# Study Questions: A Nanobody Against an SCP2 Domain-Containing Protein

The target is an SCP2 domain-containing protein from Gamasina.

Target sequence: MAPHVETETSMHEIKTTTIHEIPERPATPPPRERALEILKLCTVSDIFRTVGYYINPEMVAKVNGVVTFNIEGEPAPWFVDLKNGTGCFGQGVCPYPVDLQLFMTSEVFLQLFKGEINPKLAYIFGYFSLSGSIFCAIRLESLMWAVREYYGLV

Starting nanobody, numbered sequentially along the chain: QVQLQESGGGLVQAGGSLRLSCTASGRTFSIYDAGWFRQAPGKEREFVATVRASDGSTDYADSVKGRFTISRDNAKNTVYLQMNSLKPEDTAVYYCAAENLDPGEGEVPETYWGQGTQVTVSS

A model of the two together, with the target as the first chain:
Amino acid sequence: MAPHVETETSMHEIKTTTIHEIPERPATPPPRERALEILKLCTVSDIFRTVGYYINPEMVAKVNGVVTFNIEGEPAPWFVDLKNGTGCFGQGVCPYPVDLQLFMTSEVFLQLFKGEINPKLAYIFGYFSLSGSIFCAIRLESLMWAVREYYGLV
Amino acid sequence: QVQLQESGGGLVQAGGSLRLSCTASGRTFSIYDAGWFRQAPGKEREFVATVRASDGSTDYADSVKGRFTISRDNAKNTVYLQMNSLKPEDTAVYYCAAENLDPGEGEVPETYWGQGTQVTVSS
Repeated sequence: MAPHVETETSMHEIKTTTIHEIPERPATPPPRERALEILKLCTVSDIFRTVGYYINPEMVAKVNGVVTFNIEGEPAPWFVDLKNGTGCFGQGVCPYPVDLQLFMTSEVFLQLFKGEINPKLAYIFGYFSLSGSIFCAIRLESLMWAVREYYGLV
Repeated sequence: QVQLQESGGGLVQAGGSLRLSCTASGRTFSIYDAGWFRQAPGKEREFVATVRASDGSTDYADSVKGRFTISRDNAKNTVYLQMNSLKPEDTAVYYCAAENLDPGEGEVPETYWGQGTQVTVSS
């Protein structure tokens, strides 16, 4: 990339303003006892930080989609990129074309992630809605399953 | 827009087999992820099987694994669902679905649905 691109890359102000915190991906997930303790603390951001440990090239290949989570009570939407490069996530305006948008309350988000409510029933009863790729929504369940299995919730 | 037409439904006895077909028109099917869903009376539509455009990989609902096989023939713009060892619980309207996850800048992908084909499994 030529040096002149630096002035052009100020167009990436969107990326810098949309990403408040991106944790570095550790080589291994945290110990299970610590992971369960994090789940008990139960903020939306805590859950996304935990999800971040399972964003990897295998999951990118499996899901192949960019997903936004529009969660009531959060200052900005969350996004999970399982399509570009090795994947990433963040909070704010998603810098990539979005394949799937999810809409829910923080309570529903936490219940879904913890396995306390069935995603299909939650959708049927209108506890959350989606717009975009239903096939991406199906494949996204692989991410939820992997995280829940690590914590021993399944 | 892609248009999907299912065929191959019907009445079959438990333990029997059926093969469903879904033919696409209006667009080349090879760039679409495709799948089958079903809806029994009084129930919500549920996922059955999917096949990925990029590498042909497949996935199945647990209730049909080992009995159903999804495949595609891009030359015929057709996706198949081979249903073996059918059970009365498999009775439903089966819907073909397709979408392109790369629809263009600024657009969110849309799922296209067929009209459905009835499968009835008698005991």

Everything below is computed: the structures are models, and each verdict comes from a structure prediction model's score of the interface, not from a laboratory assay.

## Candidate 1: D33L

Report the expected binding outcome of D33L, a CDR1 mutation, relative to the running best, which is the starting nanobody.

Prediction: Likely impaired, and by a large margin. In the starting model, the binder's Asp33 packs against the target's Phe135 and forms a salt bridge with the target's Arg139. With Leu33, the model settles on no dependable placement, so there are no new contacts to read. A plausible reason is charge: leucine could still offer a greasy surface to Phe135, but it has nothing to pair with the positive Arg139. The starting nanobody remains the running best.

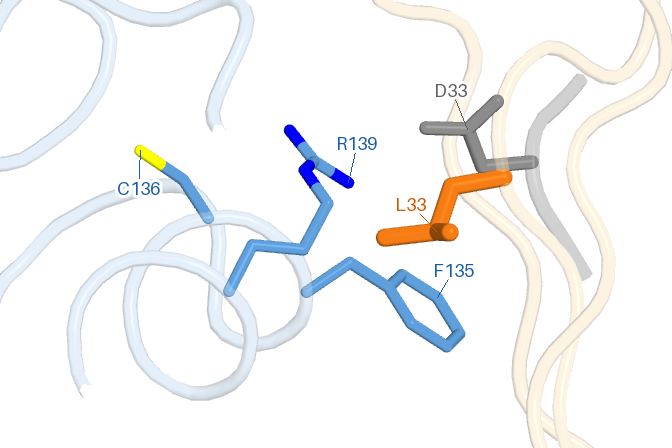
Close-up of D33L near target residues Phe135, Cys136 and Arg139, with the old side chain gray, the new one orange and the target blue; the variant is laid onto the earlier design's pose. Throughout, dashed lines are the polar contacts of just the one model drawn; some don't hold up in repeat predictions, and the text doesn't count them.

## Candidate 2: V108W

Does V108W, in CDR3, bring about stronger binding than that of the running best?

Prediction: No, binding weakens greatly. Val108 of the binder packs on the target's Gly132, a small contact between two small residues. Trp108 gives no trustworthy pose, so its contacts cannot be described. The likely problem is bulk: tryptophan is far larger than valine, and this spot may not have room for it. The starting nanobody is still the running best.

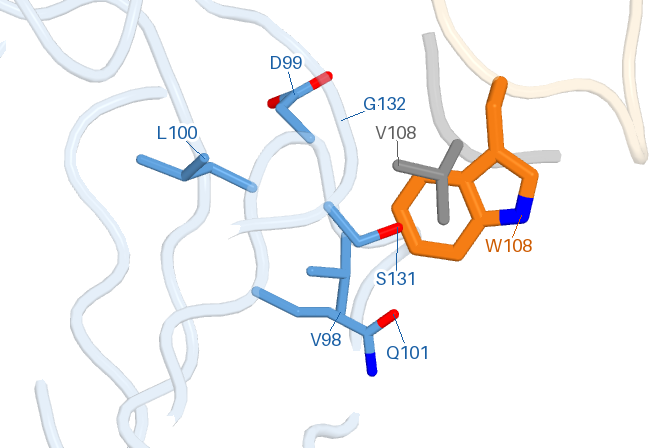
Close-up of V108W near target residues Val98, Asp99, Leu100, Gln101, Ser131 and Gly132.

## Candidate 3: D33E

Would the D33E variant bind the target less well than the running best?

Prediction: No, about as well. Glutamate carries the same negative charge as aspartate on a slightly longer side chain, and Glu33 keeps both modelled contacts: packing on the target's Phe135 and the salt bridge with Arg139. Elsewhere the contacts shuffle. The binder's Thr111 gains hydrogen bonds to the backbone of Gly132 and Ile134, while Arg52 loses one to the backbone of Ala61, Glu99 loses one to the backbone of Ile134, and Pro109 no longer packs on Ser133. Set beside D33L, this result fits the idea that an acid is useful at position 33. With no predicted gain, D33E is not carried forward.

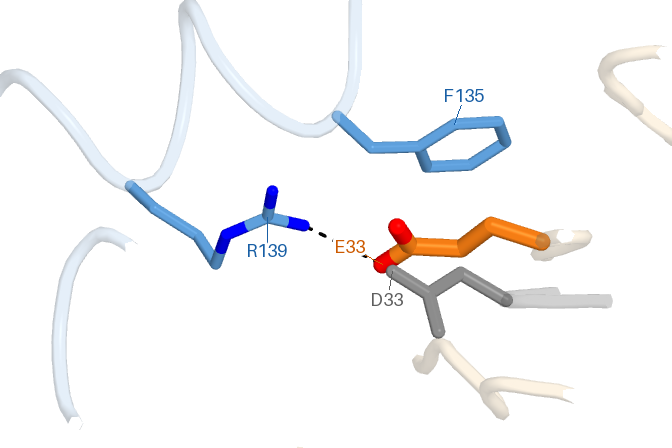
Close-up of D33E near target residues Phe135 and Arg139.

## Candidate 4: R52D

Report the expected binding outcome of R52D, in CDR2, relative to the running best.

Prediction: Likely impaired, again by a large margin. Arg52 of the binder hydrogen-bonds through its side chain to the backbone of the target's Ala61 and packs on Asn64. It does this despite sitting close to Arg139, which has the same charge. An aspartate might seem to cure that clash of charges, yet the model finds no reliable pose for it. One likely factor is reach: aspartate is much shorter than arginine and may not be able to replace its contacts. The running best stays unchanged.

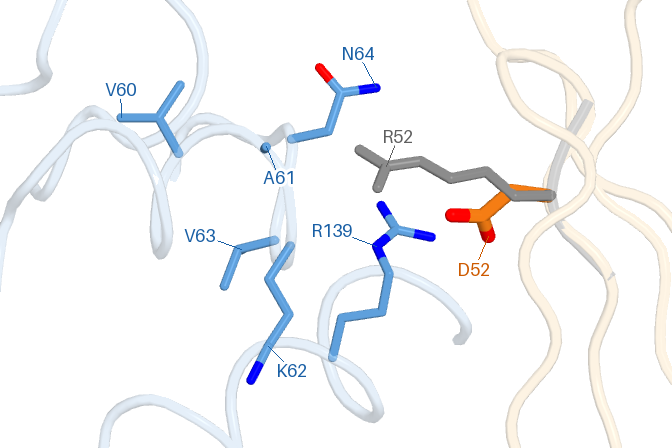
Close-up of R52D near target residues Val60, Ala61, Lys62, Val63, Asn64 and Arg139, with the variant laid onto the earlier design's pose.

## Candidate 5: L101V

Does L101V, in CDR3, bring about stronger binding than that of the running best?

Prediction: No; binding matches the running best. Leu101 touches the target through its own backbone, which hydrogen-bonds to Lys83. In the variant that bond is gone, and Val101 makes only a marginal contact with the same lysine. Since the predicted binding hardly moves, this edge contact probably contributes little. The starting nanobody is kept.

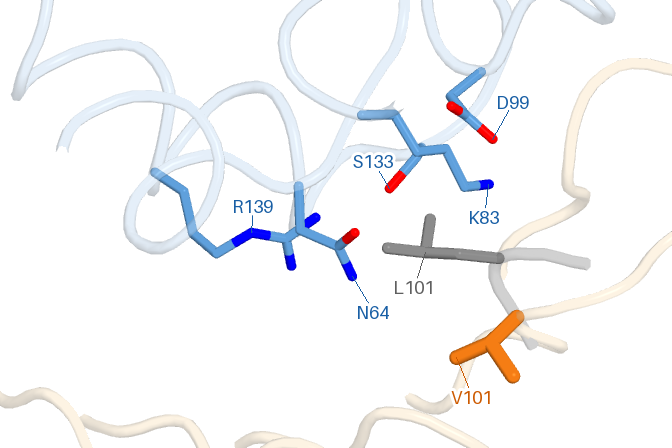
Close-up of L101V near target residues Asn64, Lys83, Asp99, Ser133 and Arg139.

## Candidate 6: V108L

Would the V108L variant bind the target less well than the running best?

Prediction: No, it would bind better. Val108 reaches only the target's Gly132. Leu108 keeps that contact and also packs on Val98, Gln101 and Ser131. The probable reason is size: leucine is a little larger than valine and covers more of the surface, without the much greater bulk of the tryptophan tried earlier. V108L is carried forward, and the running best is now the starting nanobody with this mutation.

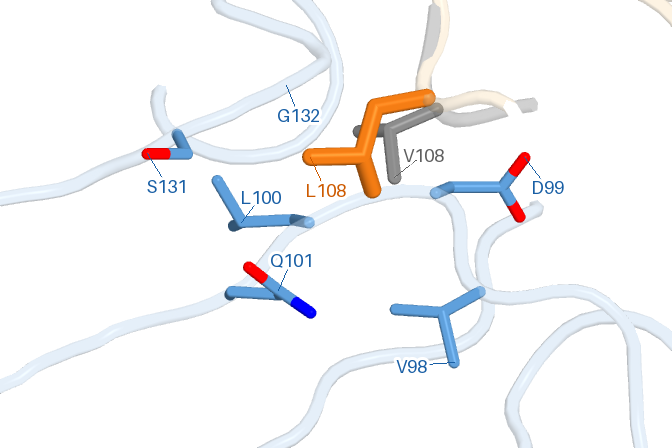
Close-up of V108L near target residues Val98, Asp99, Leu100, Gln101, Ser131 and Gly132.

## Candidate 7: T111V

Report the expected binding outcome of T111V, in CDR3, relative to the running best.

Prediction: Likely impaired. The listed contacts do not explain why: Thr111 packs on the target's Ile134, and so does Val111. The two side chains are similar in size, but valine lacks threonine's hydroxyl group, so a lost polar interaction is possible, though none is seen in the running best. The running best keeps Thr111.

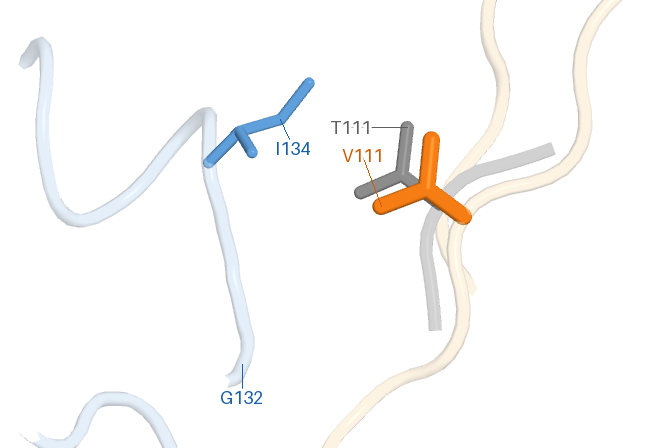
Close-up of T111V near target residues Gly132 and Ile134.

## Candidate 8: R52L

Does R52L bring about stronger binding than that of the running best?

Prediction: No, binding weakens. In the current model, Arg52 hydrogen-bonds to the backbone of both Ala61 and Lys62 on the target and packs on Asn64. Leu52 loses all of these and packs on Arg139 instead. This swap removes a like charge from beside Arg139, but leucine's side chain cannot hydrogen-bond, which probably costs more than the relief is worth. Arg52 stays in the running best.

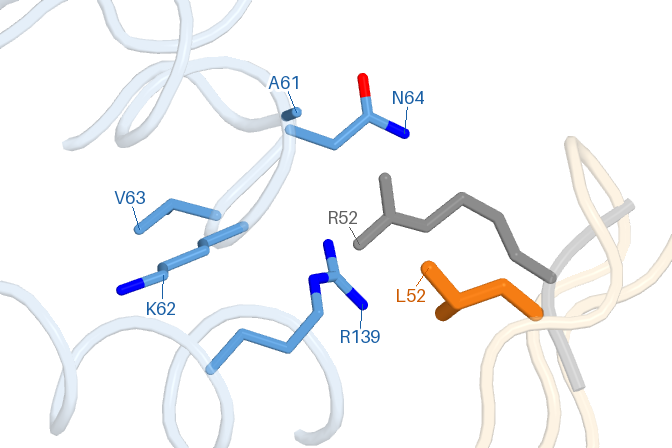
Close-up of R52L near target residues Ala61, Lys62, Val63, Asn64 and Arg139.

## Candidate 9: R52W

Would the R52W variant bind the target less well than the running best?

Prediction: Yes, much less well. Trp52 finds new partners, packing on the target's Phe135 and Arg139, but the hydrogen bonds to the backbone of Ala61 and Lys62 disappear along with the packing on Asn64. The binder's Phe37 also loses its contact with Ile134. As with leucine, added packing does not appear to make up for arginine's lost polar contacts. The running best is unchanged.

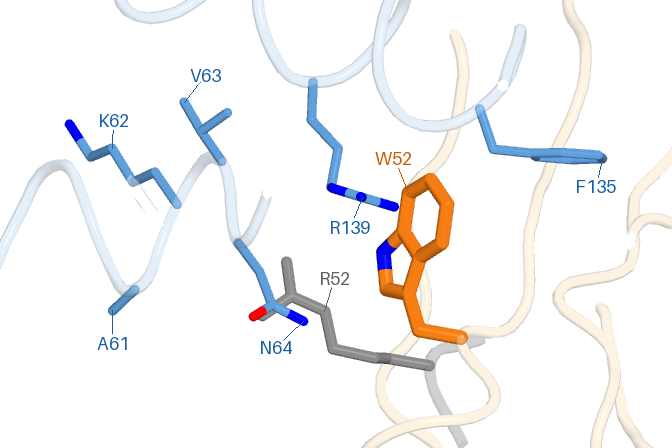
Close-up of R52W near target residues Ala61, Lys62, Val63, Asn64, Phe135 and Arg139.

## Candidate 10: E99Y + L108E

Report the expected binding outcome of E99Y + L108E, a pair of CDR3 mutations, relative to the running best.

Prediction: Likely impaired, by a large margin. Glu99 of the binder hydrogen-bonds to the target's Ser133 and to the backbone of Ile134, and packs on Ser133 and Phe135. Leu108 packs on Val98, Gln101, Ser131 and Gly132. Neither replacement has a pose worth interpreting. Glutamate at 108 would put a charge where a greasy side chain has just proved favorable, which may well hurt, but the mutations arrive together and the blame cannot be divided. Neither is kept.

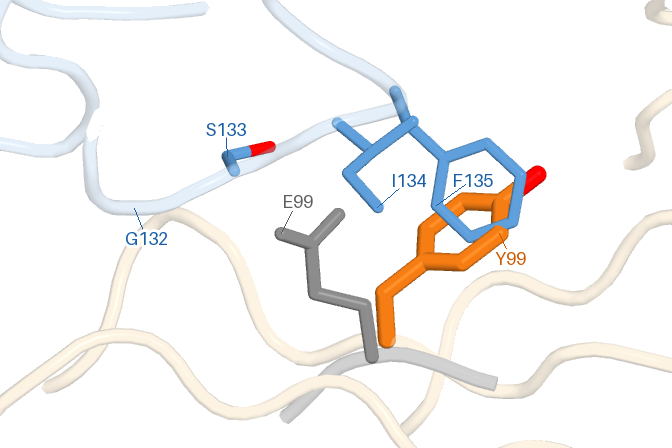
Close-up of E99Y near target residues Gly132, Ser133, Ile134 and Phe135, with the variant laid onto the earlier design's pose.

## Candidate 11: D33K + R52E

Does D33K + R52E bring about stronger binding than that of the running best?

Prediction: No, binding weakens greatly. The pair reverses the charge at two binder positions near the target's Arg139. Asp33 forms a salt bridge with that arginine, while Arg52 holds the backbone of Ala61 and Lys62. No dependable pose emerges for either new residue. Lys33 would probably repel Arg139. Glu52 recalls R52D, another acid that fared very badly at this position on its own, but the share owed to each mutation here remains unknown. The running best stands.

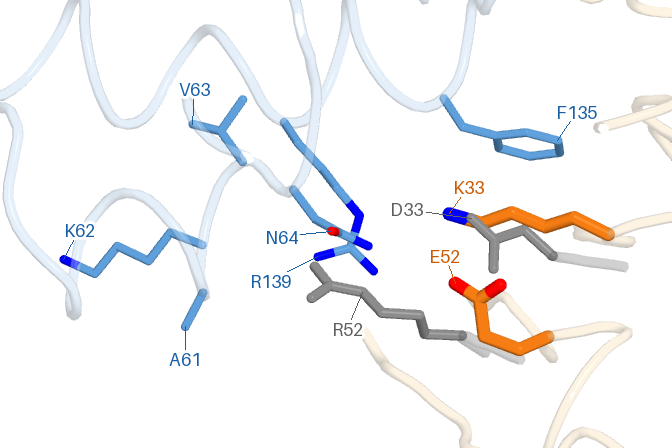
Close-up of R52E and D33K near target residues Ala61, Lys62, Val63, Asn64, Phe135 and Arg139.

## Candidate 12: S57D

Would the S57D variant, changed in CDR2, bind the target less well than the running best?

Prediction: No, it would bind better. Ser57 has no steady contact with the target. Asp57 forms a salt bridge with Arg139, and its backbone hydrogen-bonds to the same residue. The binder's Arg52 now packs on Arg139 and Leu108 on Asp99, while Asp33 gives up its own salt bridge with Arg139. The likely benefit is a negative charge well placed to meet a positive one. S57D is carried forward, so the running best now holds V108L + S57D.

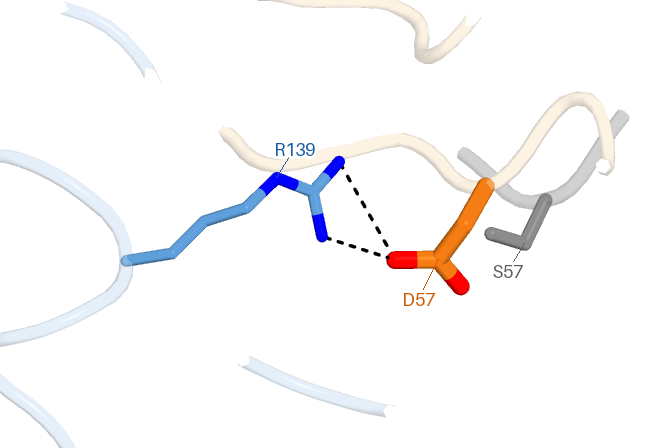
Close-up of S57D near target residue Arg139.

## Candidate 13: T50N + D59L

Report the expected binding outcome of T50N + D59L, two CDR2 mutations, relative to the running best.

Prediction: Likely improved. Thr50 packs on the target's Phe135; Asn50 keeps that contact and adds a hydrogen bond to Arg139. Asp59 has only a marginal contact with Ile138 and Arg139, whereas Leu59 packs firmly on Arg139. Around them, the binder's Phe47 gains packing on Phe135 and Arg52 on Asn64, while Leu108 loses Asp99 and Trp113 loses Ile134. Both new side chains plausibly help, one through polarity and one through packing, but the pair was tested only as a unit. Both are carried forward, giving a running best of V108L + S57D + T50N + D59L.

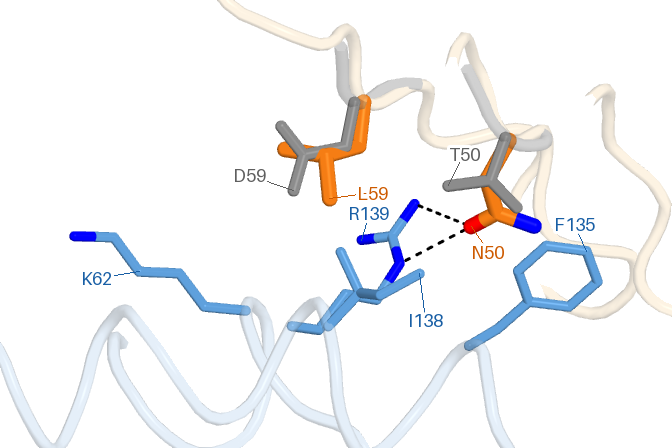
Close-up of T50N and D59L near target residues Lys62, Phe135, Ile138 and Arg139.

## Candidate 14: S54Y + E99H

Does S54Y + E99H, one mutation in CDR2 and one in CDR3, bring about stronger binding than that of the running best?

Prediction: No, binding weakens greatly. Ser54 makes only slight contact with the target's Asn64. Glu99 is much busier: it hydrogen-bonds to Ser133 and to the backbone of Ile134 and Phe135, and packs on Ser133 and Phe135. The model places neither Tyr54 nor His99 with confidence. Losing glutamate's contacts is a reasonable suspect, but the added bulk of Tyr54 could also be at fault. Neither mutation is kept.

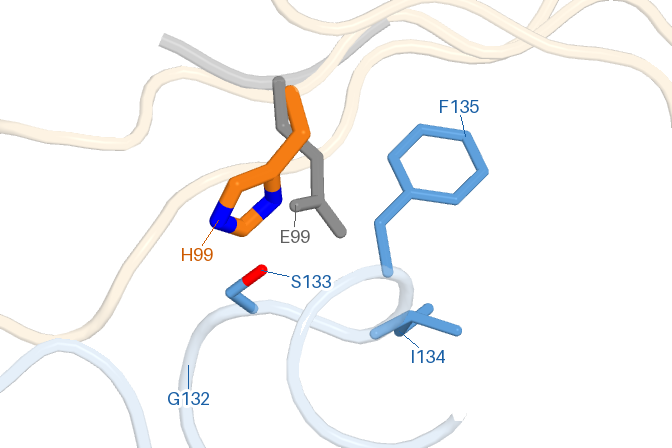
Close-up of E99H near target residues Gly132, Ser133, Ile134 and Phe135, with the variant laid onto the earlier design's pose.

## Candidate 15: L59R

Would the L59R variant bind the target less well than the running best?

Prediction: Yes, less well. Arg59 still packs on the target's Arg139 and even gains a hydrogen bond to Ser142. The likely drawback is that it sets a positive charge against another positive charge, where leucine is neutral. The extra bond does not seem to compensate. Leu59 is retained.

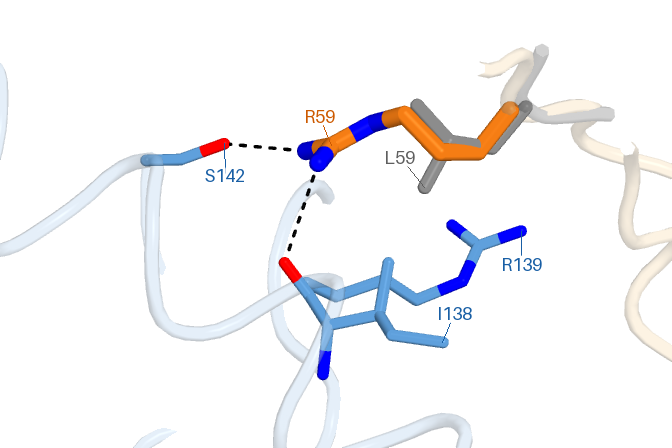
Close-up of L59R near target residues Ile138, Arg139 and Ser142.

## The Overall Best

The best design is the starting nanobody with T50N + S57D + D59L + V108L. It is predicted to bind far better than the start, with a confidently modelled interface.

Final sequence: QVQLQESGGGLVQAGGSLRLSCTASGRTFSIYDAGWFRQAPGKEREFVANVRASDGDTLYADSVKGRFTISRDNAKNTVYLQMNSLKPEDTAVYYCAAENLDPGEGELPETYWGQGTQVTVSS

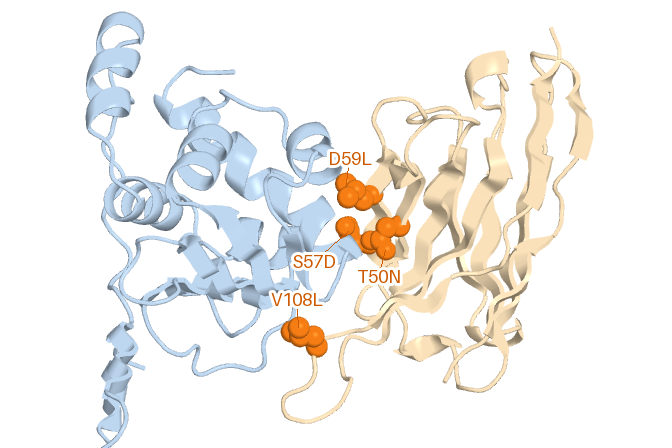
The whole final complex, with the target pale blue, the binder pale orange and the side chains that differ from the start shown as orange spheres.

## What This Target Wants From a Binder

The predictions favor a binder that answers the target's Arg139 with negative charge, polar groups and neutral packing. Aspartate at 57 is the clearest case, since it was tested alone. At 33, aspartate and glutamate perform alike and leucine does far worse, so an acid looks wise there, even though Asp33 no longer forms its salt bridge in the final model. Asparagine at 50 and leucine at 59 arrived together, so their separate value is uncertain; at 59, however, leucine is clearly favored over arginine.

Position 52 wants arginine. Its side chain holds the backbone of Ala61 and Lys62, and aspartate, leucine and tryptophan are all predicted to be worse, despite arginine's like charge near Arg139.

Position 108 wants a greasy side chain of moderate size: leucine beats valine, and tryptophan appears too large. Glutamate there failed only alongside another mutation, so it is a suspect, not a proven fault.

Glu99 has several contacts around Ser133, Ile134 and Phe135 and is best left alone, though both of its replacements were tried in pairs. Threonine at 111 is preferred to valine for reasons the contacts do not show. Position 101 tolerates either leucine or valine.

Above all, the predictions warn against trading arginine's polar contacts at 52 for packing, crowding position 108, or adding positive charge at 59.